Shaping a minibinder against a C-methyltransferase domain-containing protein

The target, a protein from the Cyanobacteriota/Melainabacteria group, reads: MIKGIKMQYFEEFLKKINFEKQLKKMAKVYKNKKILIYGAGSFYEVLHSNYDLSCLNIIGISDKNKTAGNVQTLYGYPAIKPGDIKKINPDVILVGLPDPIYLIEALKIDYSGIKIAPLVNKDRIEFLREILKI

The starting binder, 88 residues long, reads: SALEDLKETVNDLFDRIEESDDDEEIKELLAQAYDAVQDYLENNPVSPYILLRLQILLYLFQVMIDHLDPNSDENLKAFREAAKILSQ

Predicted structure:
């Protein structure tokens, strides 16, 4: 099943980037900050299922498709329509995609004044090592 | 060779950066990596392929020094652009 292979790929990706270490650091960076998750697709589903996010003050979750309708909760958080994000007024929006830069740029236009950042970071040092393979 | 010596030096600095939780130490290690690459380029003729890659490294090192938050706009855009250039 293609879905099962995709889920395994995301699990391995999160282990490779040591998301557990990133999560501990984010808990310090965003201590006492109101966090909204944007992007609740299959990558976020894997992340949420494999890591304990209770160290983050997640006040809601938003997704263009999954929270557009009459959904009240998603992953145990309040489901927030994109149009309601300004009313919620989070301190930071964390984008739950593995490659979020285009969405981050779009969200900065829509939600100016709110910090927009990725939920995960690719391994920058591994990328630098790859460049040095000359 | 001088190139292999550079690669060993810079990879050692990358190892030390990965182990550090101290932002000032990370900046110092990045500056050392920058200086090593810059010195190599100043003293050794290189192919266009090597030149491009080492210049991208210098650029990324400087962005990382200037913007310690990996989630800053400057970091995100710089690494994305570097990846795009290298995929061509």
């Amino acid at each position: 099943m293609i879905k099962g292979i995709k889920m395994q790929y995301f699990e391995e990706f999160l282990k490779k980037i040591n998301f557990e270490k990133q999560l501990k650091k984010m808990a310090k960076v965003y201590k006492n900050k109101k966090i909204l998750i944007y992007g609740a697709g299959s990558f976020y589903e894997v992340l949420h299922s494999n890591y304990d996010l209770s160290c983050l003050n997640i006040i809601g979750i938003s997704d263009k498709n999954k929270t557009a309708g009459n959904v009240q909760t998603l992953y145990g958080y309040p489901a927030i329509k994109p149009g309601d994000i300004k009313k919620i007024n989070p301190d930071v929006i964390l984008v739950g995609l593995p490659d979020p830069i285009y969405l981050i740029e779009a969200l900065k236009i829509d939600y100016s004044g709110i910090k927009i950042a990725p939920l995960v970071n690719k391994d920058r040092i591994e990328f630098l090592r790859e460049i040095l393979k000359i | 060779s001088a190139l292999e010596d550079l690669k060993e030096t810079v990879n050692d600095l990358f190892d030390r950066i990965e182990e550090s939780d101290d932002d000032e130490e990370i900046k110092e290690l990045l500056a050392q990596a920058y200086d090593a690459v810059q010195d190599y380029l100043e003293n050794n003729p290189v192919s266009p392929y090597i030149l491009l890659r080492l210049q991208i490294l210098l650029y990324l090192f400087q962005v990382m020094i200037d913007h310690l938050d990996p989630n800053s706009d400057e970091n995100l855009k710089a690494f994305r652009e570097a990846a795009k250039i290298l995929s061509q």

The site centres on the target's C-terminal helix, where hydrophobic I125, F127, L128, I131 and L132 lie among charged R124, R129 and E130, with I134 just beyond. The binder meets it with helices 1, 3 and 4, and also reaches target I101, K108, P118 and N121. All structures and binding outcomes here come from computation, not measurement. Each mutant is built on and compared with the incumbent, the best design so far. Swaps always name binder residues.

How would you characterise the outcome of Q55N + N75Q? Predicted binding is about unchanged, so the starting design stays. Position 55, in helix 3, has no steady target contact either way. In helix 4, the longer Q75 keeps the hydrogen bond that asparagine makes to target R124. Binder R80 gains a salt bridge to target E105, with no evident net benefit.

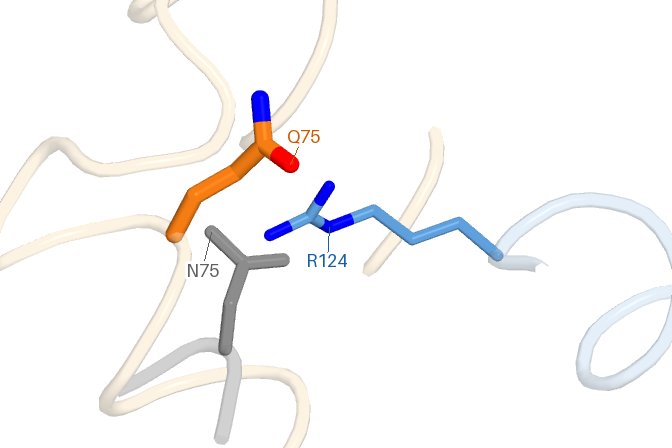
N75Q beside target R124, with the old side chain gray, the new one orange and target residues blue. Throughout, dashed lines are the polar contacts of just the one model drawn; the discussion ignores those that don't recur across predictions.

Does the R80F + A83E mutant hold the target more tightly? In the model, yes, and it becomes the incumbent. Both swaps are in helix 4. F80 rests against target I101 and Y102, as arginine does. E83 keeps alanine's contact with target F127 and adds a salt bridge to K122, though it also nears the like-charged D99. The bridge is a plausible source of the gain, but neither swap is tested alone.

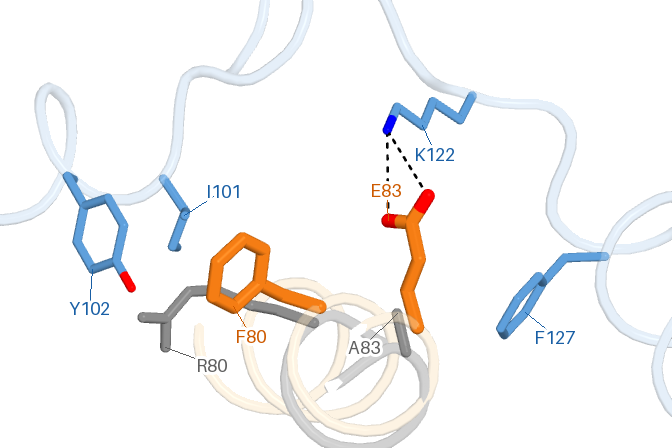
R80F + A83E with target I101, Y102, K122 and F127.

Could D15G + E18A + F61D boost affinity? No, predicted binding falls sharply, and no reliable pose emerges. In the incumbent, D15 and E18 of helix 1 both form salt bridges with target R129, while F61 of helix 3 lies against target L128. The mutant removes those acids, puts flexible glycine in a helix and brings a charge to a hydrophobic contact. Any of these could be costly.

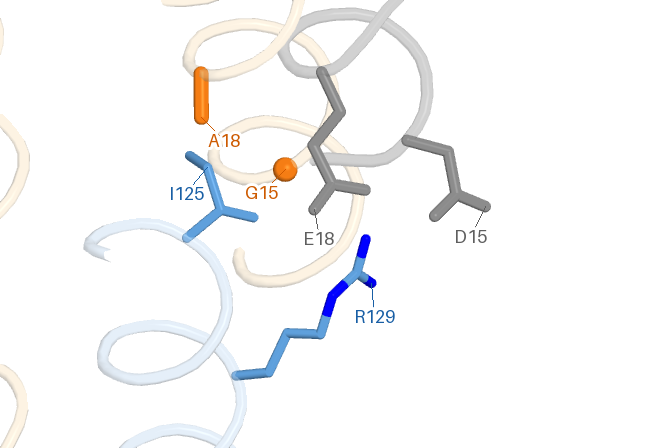
E18A and D15G near target I125 and R129, with the mutant laid onto the earlier design's pose.

Does R53M + L54I + D73Q weaken the binder's hold? No, the predicted hold is much the same, and the incumbent stays. In helix 3, M53 gives up arginine's hydrogen bonds to the backbone of target E130 and I131 but still leans on I131 and I134. I54 touches target I134 as leucine does. In helix 4, Q73 trades a salt bridge with target K108 for hydrogen bonds to E105 and K108. Preserved packing and replacement polar contacts may explain the tolerance.

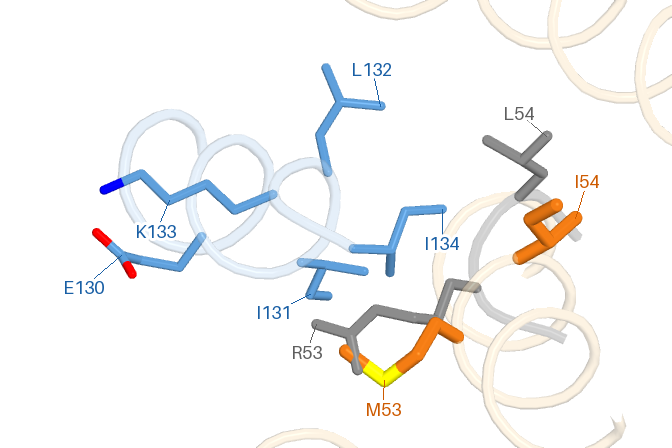
R53M + L54I with target residues E130 to I134.

Is L54Y + M64N expected to enhance or reduce affinity? It is expected to reduce it. Both positions lie in helix 3. The larger Y54 leaves target I134 for L132, touching it and hydrogen bonding to its backbone, and binder L3 loses I134 as well. N64 exchanges methionine's contact with target L128 for a hydrogen bond to R124. The new polar contacts apparently do not repay the lost hydrophobic packing.

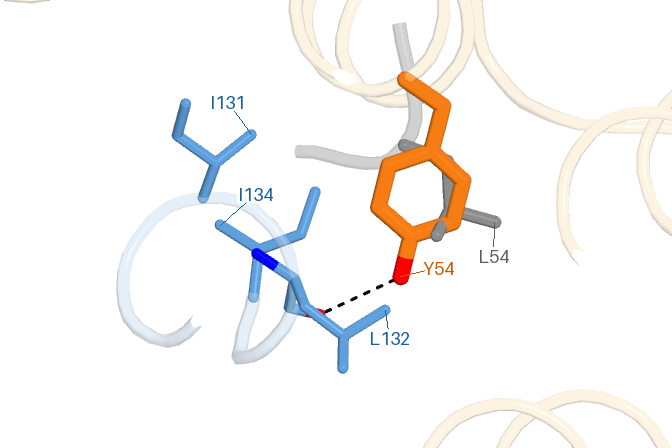
L54Y with target I131, L132 and I134.

What becomes of binding with F14K + F79R? It is predicted to be severely impaired, with no trustworthy pose. In the incumbent, F14 of helix 1 covers target I125, L128 and R129, and F79 of helix 4 lies against target R124 and F127. Replacing these rings with positive charges probably suits neither the hydrophobic surface nor the arginines beside it.

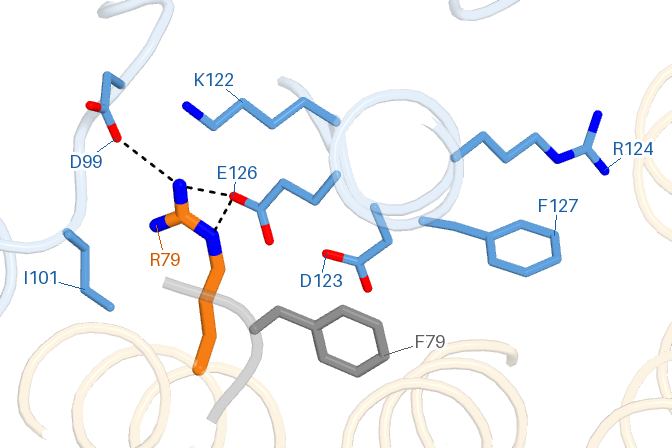
F79R with nearby target residues, including K122, R124 and F127.

Does F14Q + F61R + L86I grip more tightly? Seemingly not: the modelled grip loosens greatly, and the binder's placement is uncertain. F14 and F61 both meet target L128 in the incumbent, so polar glutamine and charged arginine would deprive it of nonpolar partners. L86I, at the end of helix 4 near target I131, is chemically milder, but its share of the loss is unknown.

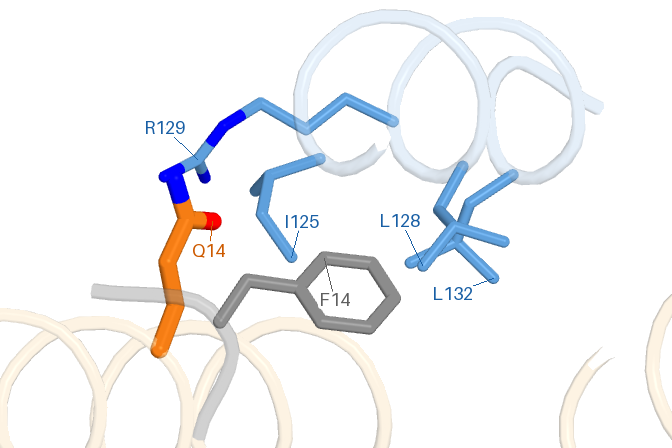
F14Q near target I125, L128, R129 and L132, with the mutant laid onto the earlier design's pose.

Could I50Y + F79L + E83W strengthen binding? No, it is predicted to weaken it greatly, leaving no dependable pose. Tyrosine adds bulk where I50 of helix 3 meets target I134. Leucine removes the ring beside target R124 and F127, and tryptophan cannot form the salt bridge to target K122. All the new side chains are largely hydrophobic, so hydrophobicity alone seems insufficient here.

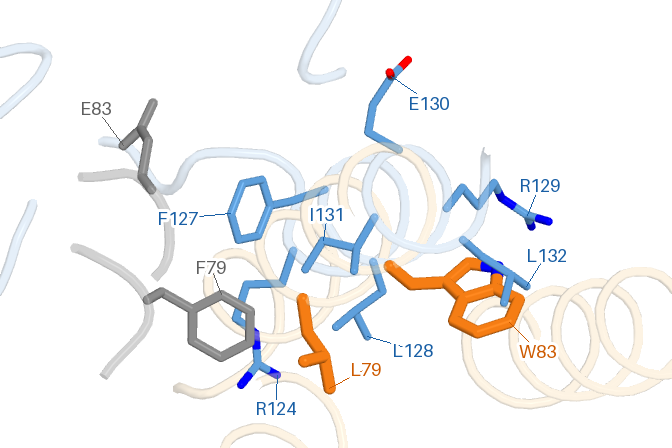
F79L and E83W near target R124, F127 and I131, with the mutant laid onto the earlier design's pose.

Is the hold reduced by N11Y + D15Y? No, the predicted hold is essentially unaffected, and the incumbent remains. In helix 1, N11 gives up its hydrogen bond to target R129, but the tyrosine lies against R129 and L132 and hydrogen bonds to the L132 backbone. Y15 only grazes R129, losing aspartate's salt bridge. That bridge therefore seems dispensable, at least with Y11 present to compensate.

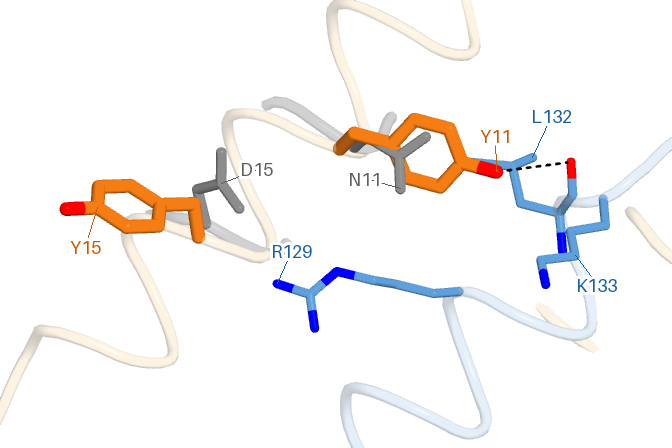
N11Y + D15Y with target R129, L132 and K133.

Should we expect K7Y + F14W + A82L to raise or lower affinity? It is expected to lower it steeply, and the model finds no convincing pose. Each swap adds bulk at an existing contact: K7 of helix 1 at target L132, F14 at target I125, L128 and R129, and A82 of helix 4 at target F127. Crowding is a reasonable guess, though there are no reliable contacts to check it against.

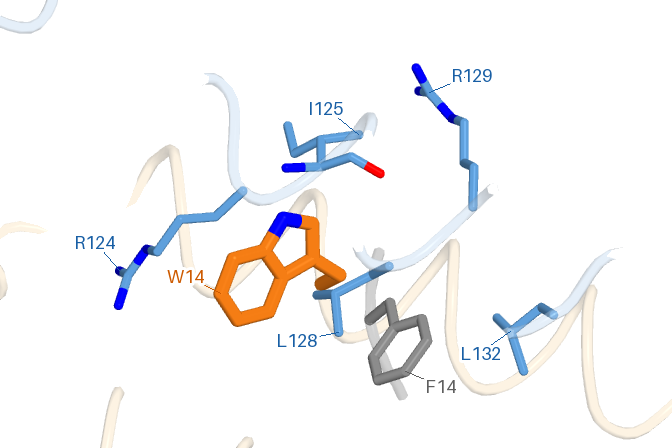
F14W with target R124, I125, L128, R129 and L132.

How does binding fare with F14W + L57F + E83L? It is predicted to be badly impaired. W14 keeps target I125 and L128 but exchanges R129 for R124, and binder E18 loses its salt bridge to R129. F57, in helix 3, retains leucine's contacts with target L128, I131 and L132, while binder L60 loses L128. L83 still touches target F127 but forfeits the K122 bridge. The larger rings may disturb their neighbours, and the lost charge pairs may add to the cost.

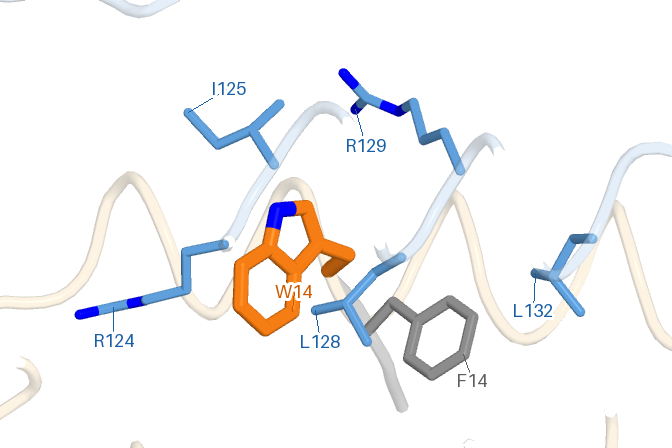
F14W and the surrounding target residues R124, I125, L128, R129 and L132.

Does Y49R + L76Q + F80R hold on more tightly? Yes, the predicted grip is far tighter, and this mutant becomes the incumbent. In helix 4, Q76 keeps leucine's contact with target P118 and adds a hydrogen bond to N121. The restored R80 touches target I101 but not Y102, and R49, in helix 3, only brushes the target's last residues. Elsewhere, binder D23 gains a salt bridge to target K25, and binder E83 no longer sits close to target D99. Better polar matching may explain the gain, though no single swap can claim it. Evidently F80 is not required.

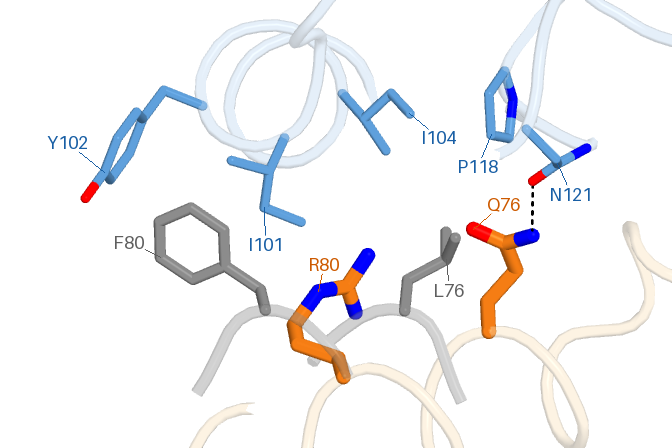
L76Q and F80R with target I101, Y102, I104, P118 and N121.

Might P45D + I50T boost affinity? No, the prediction is weaker binding. Loop position 45 makes no steady target contact before or after. The smaller, more polar T50 scarcely reaches target I134, which isoleucine packs against. That lost contact could account for the decline, as could a more flexible loop without its proline.

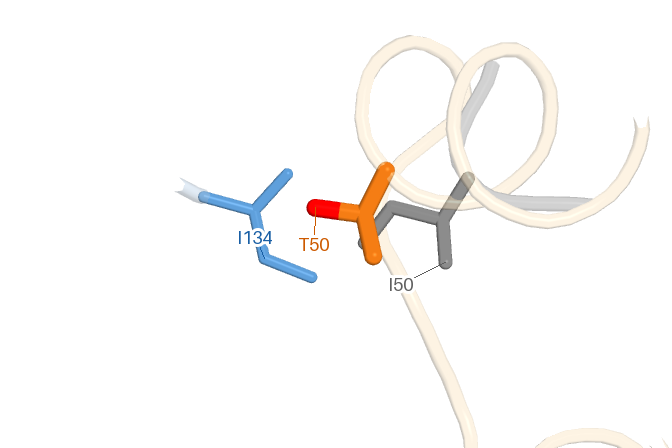
I50T beside target I134.

Does T9R + Y34R loosen the hold? No, the predicted hold becomes firmer, and this mutant takes over as incumbent. Position 9 is in helix 1 and position 34 in helix 2, and neither touches the target steadily before or after. The contacts do not explain this gain.

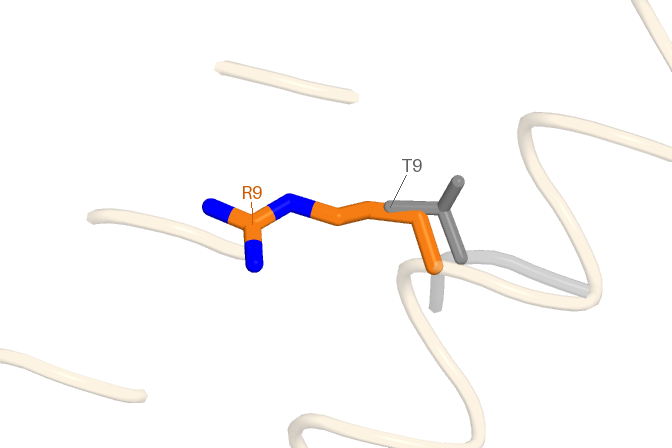
T9R, with no target residue close enough to be drawn.

Is L57F + N71V + E83Y expected to be affinity-enhancing or affinity-reducing? It is expected to be strongly reducing. In the loop before helix 4, N71 hydrogen bonds to target Y30, N121 and the P118 backbone. Valine has no polar group to do this and barely reaches them. Y83 keeps target F127 but loses the K122 salt bridge. F57 again preserves leucine's contacts, though binder L54 loses target I134. The missing polar links are plausible causes, alongside the added bulk.

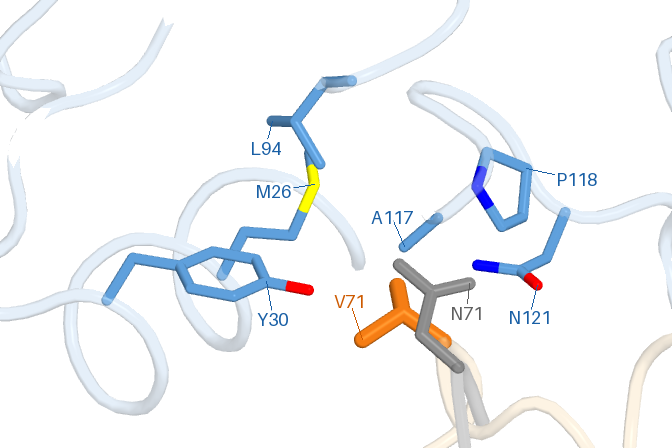
N71V with target M26, Y30, L94, A117, P118 and N121.

How would you describe binding after E18T + M64W? It is predicted to be heavily impaired. T18 retains a backbone hydrogen bond to target K21 but loses glutamate's packing on target I125 and salt bridge to R129. W64 adds target I125 to methionine's contacts with R124 and L128, yet binder P70 loses target R124 and binder N71 loses its bond to the target's P118 backbone. The large ring may be displacing that loop.

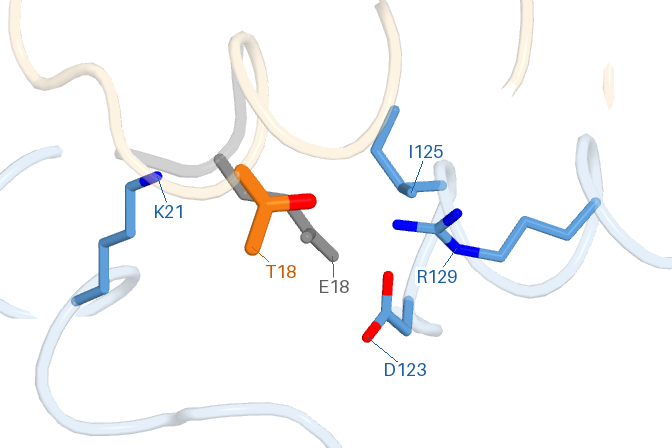
E18T with target K21, D123, I125 and R129.

Does M64F + N75Y bind more tightly? Seemingly not, as the modelled grip is far looser. F64, like tryptophan, touches target R124, I125 and L128, while Y75 rests against R124 without asparagine's hydrogen bond. Binder N71 again loses its bond to the target's P118 backbone, and binder D23 and P70 lose target K25. The added bulk may shift the binder away from these outer contacts.

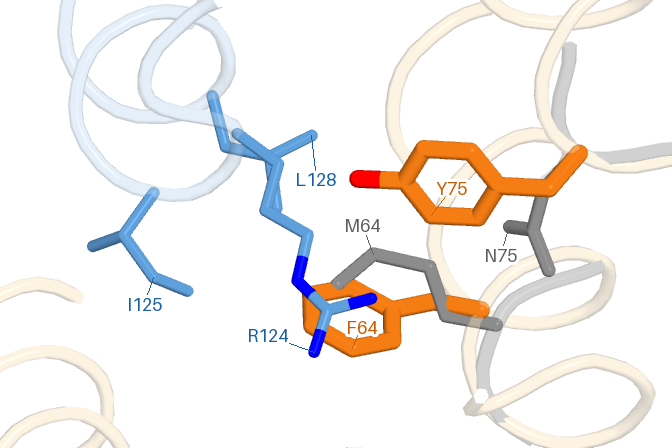
M64F + N75Y with target R124, I125 and L128, with the old binder laid onto the new pose.

The best design overall carries T9R + Y34R + Y49R + L76Q + A83E, with position 80 back to arginine. It is predicted to bind far better than the start, with a confidently modelled interface.

Its sequence is: SALEDLKERVNDLFDRIEESDDDEEIKELLAQARDAVQDYLENNPVSPRILLRLQILLYLFQVMIDHLDPNSDENQKAFREAEKILSQ

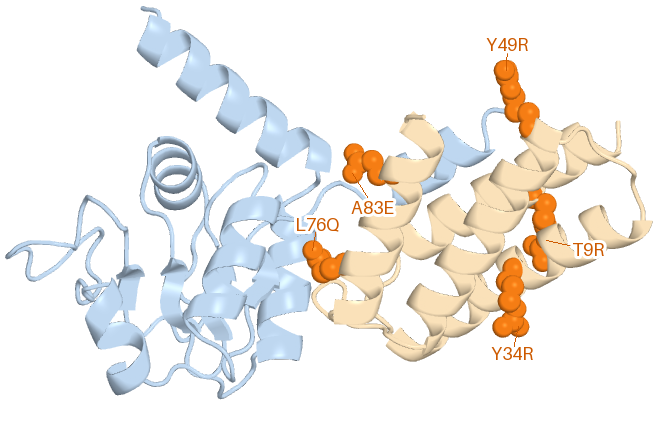
The final complex, with the target pale blue, the binder pale orange and side chains that differ from the start as orange spheres.

What does this target want? Since the swaps come in groups, the lessons for single positions are inferences. The predictions favor a closely fitted hydrophobic core against target I125, F127, L128, I131 and L132: phenylalanine at binder positions 14, 61 and 79, leucine at 57 and methionine at 64. For target I134, they favor isoleucine at binder 50 and leucine or isoleucine at 54.

Around that core, they favor well-placed polar groups: binder E18 for target R129, E83 for target K122, N71 and Q76 for target N121, and an amide at 75 for target R124. Binder positions 11, 15, 53, 55, 73 and 80 appear more forgiving, and the arginine pair at 9 and 34 is favored for reasons the contacts leave open. The predictions argue against charged or polar replacements for the core phenylalanines, larger rings at 14, 57 or 64, and trading the polar links at 18, 71 and 83 for side chains that cannot make them.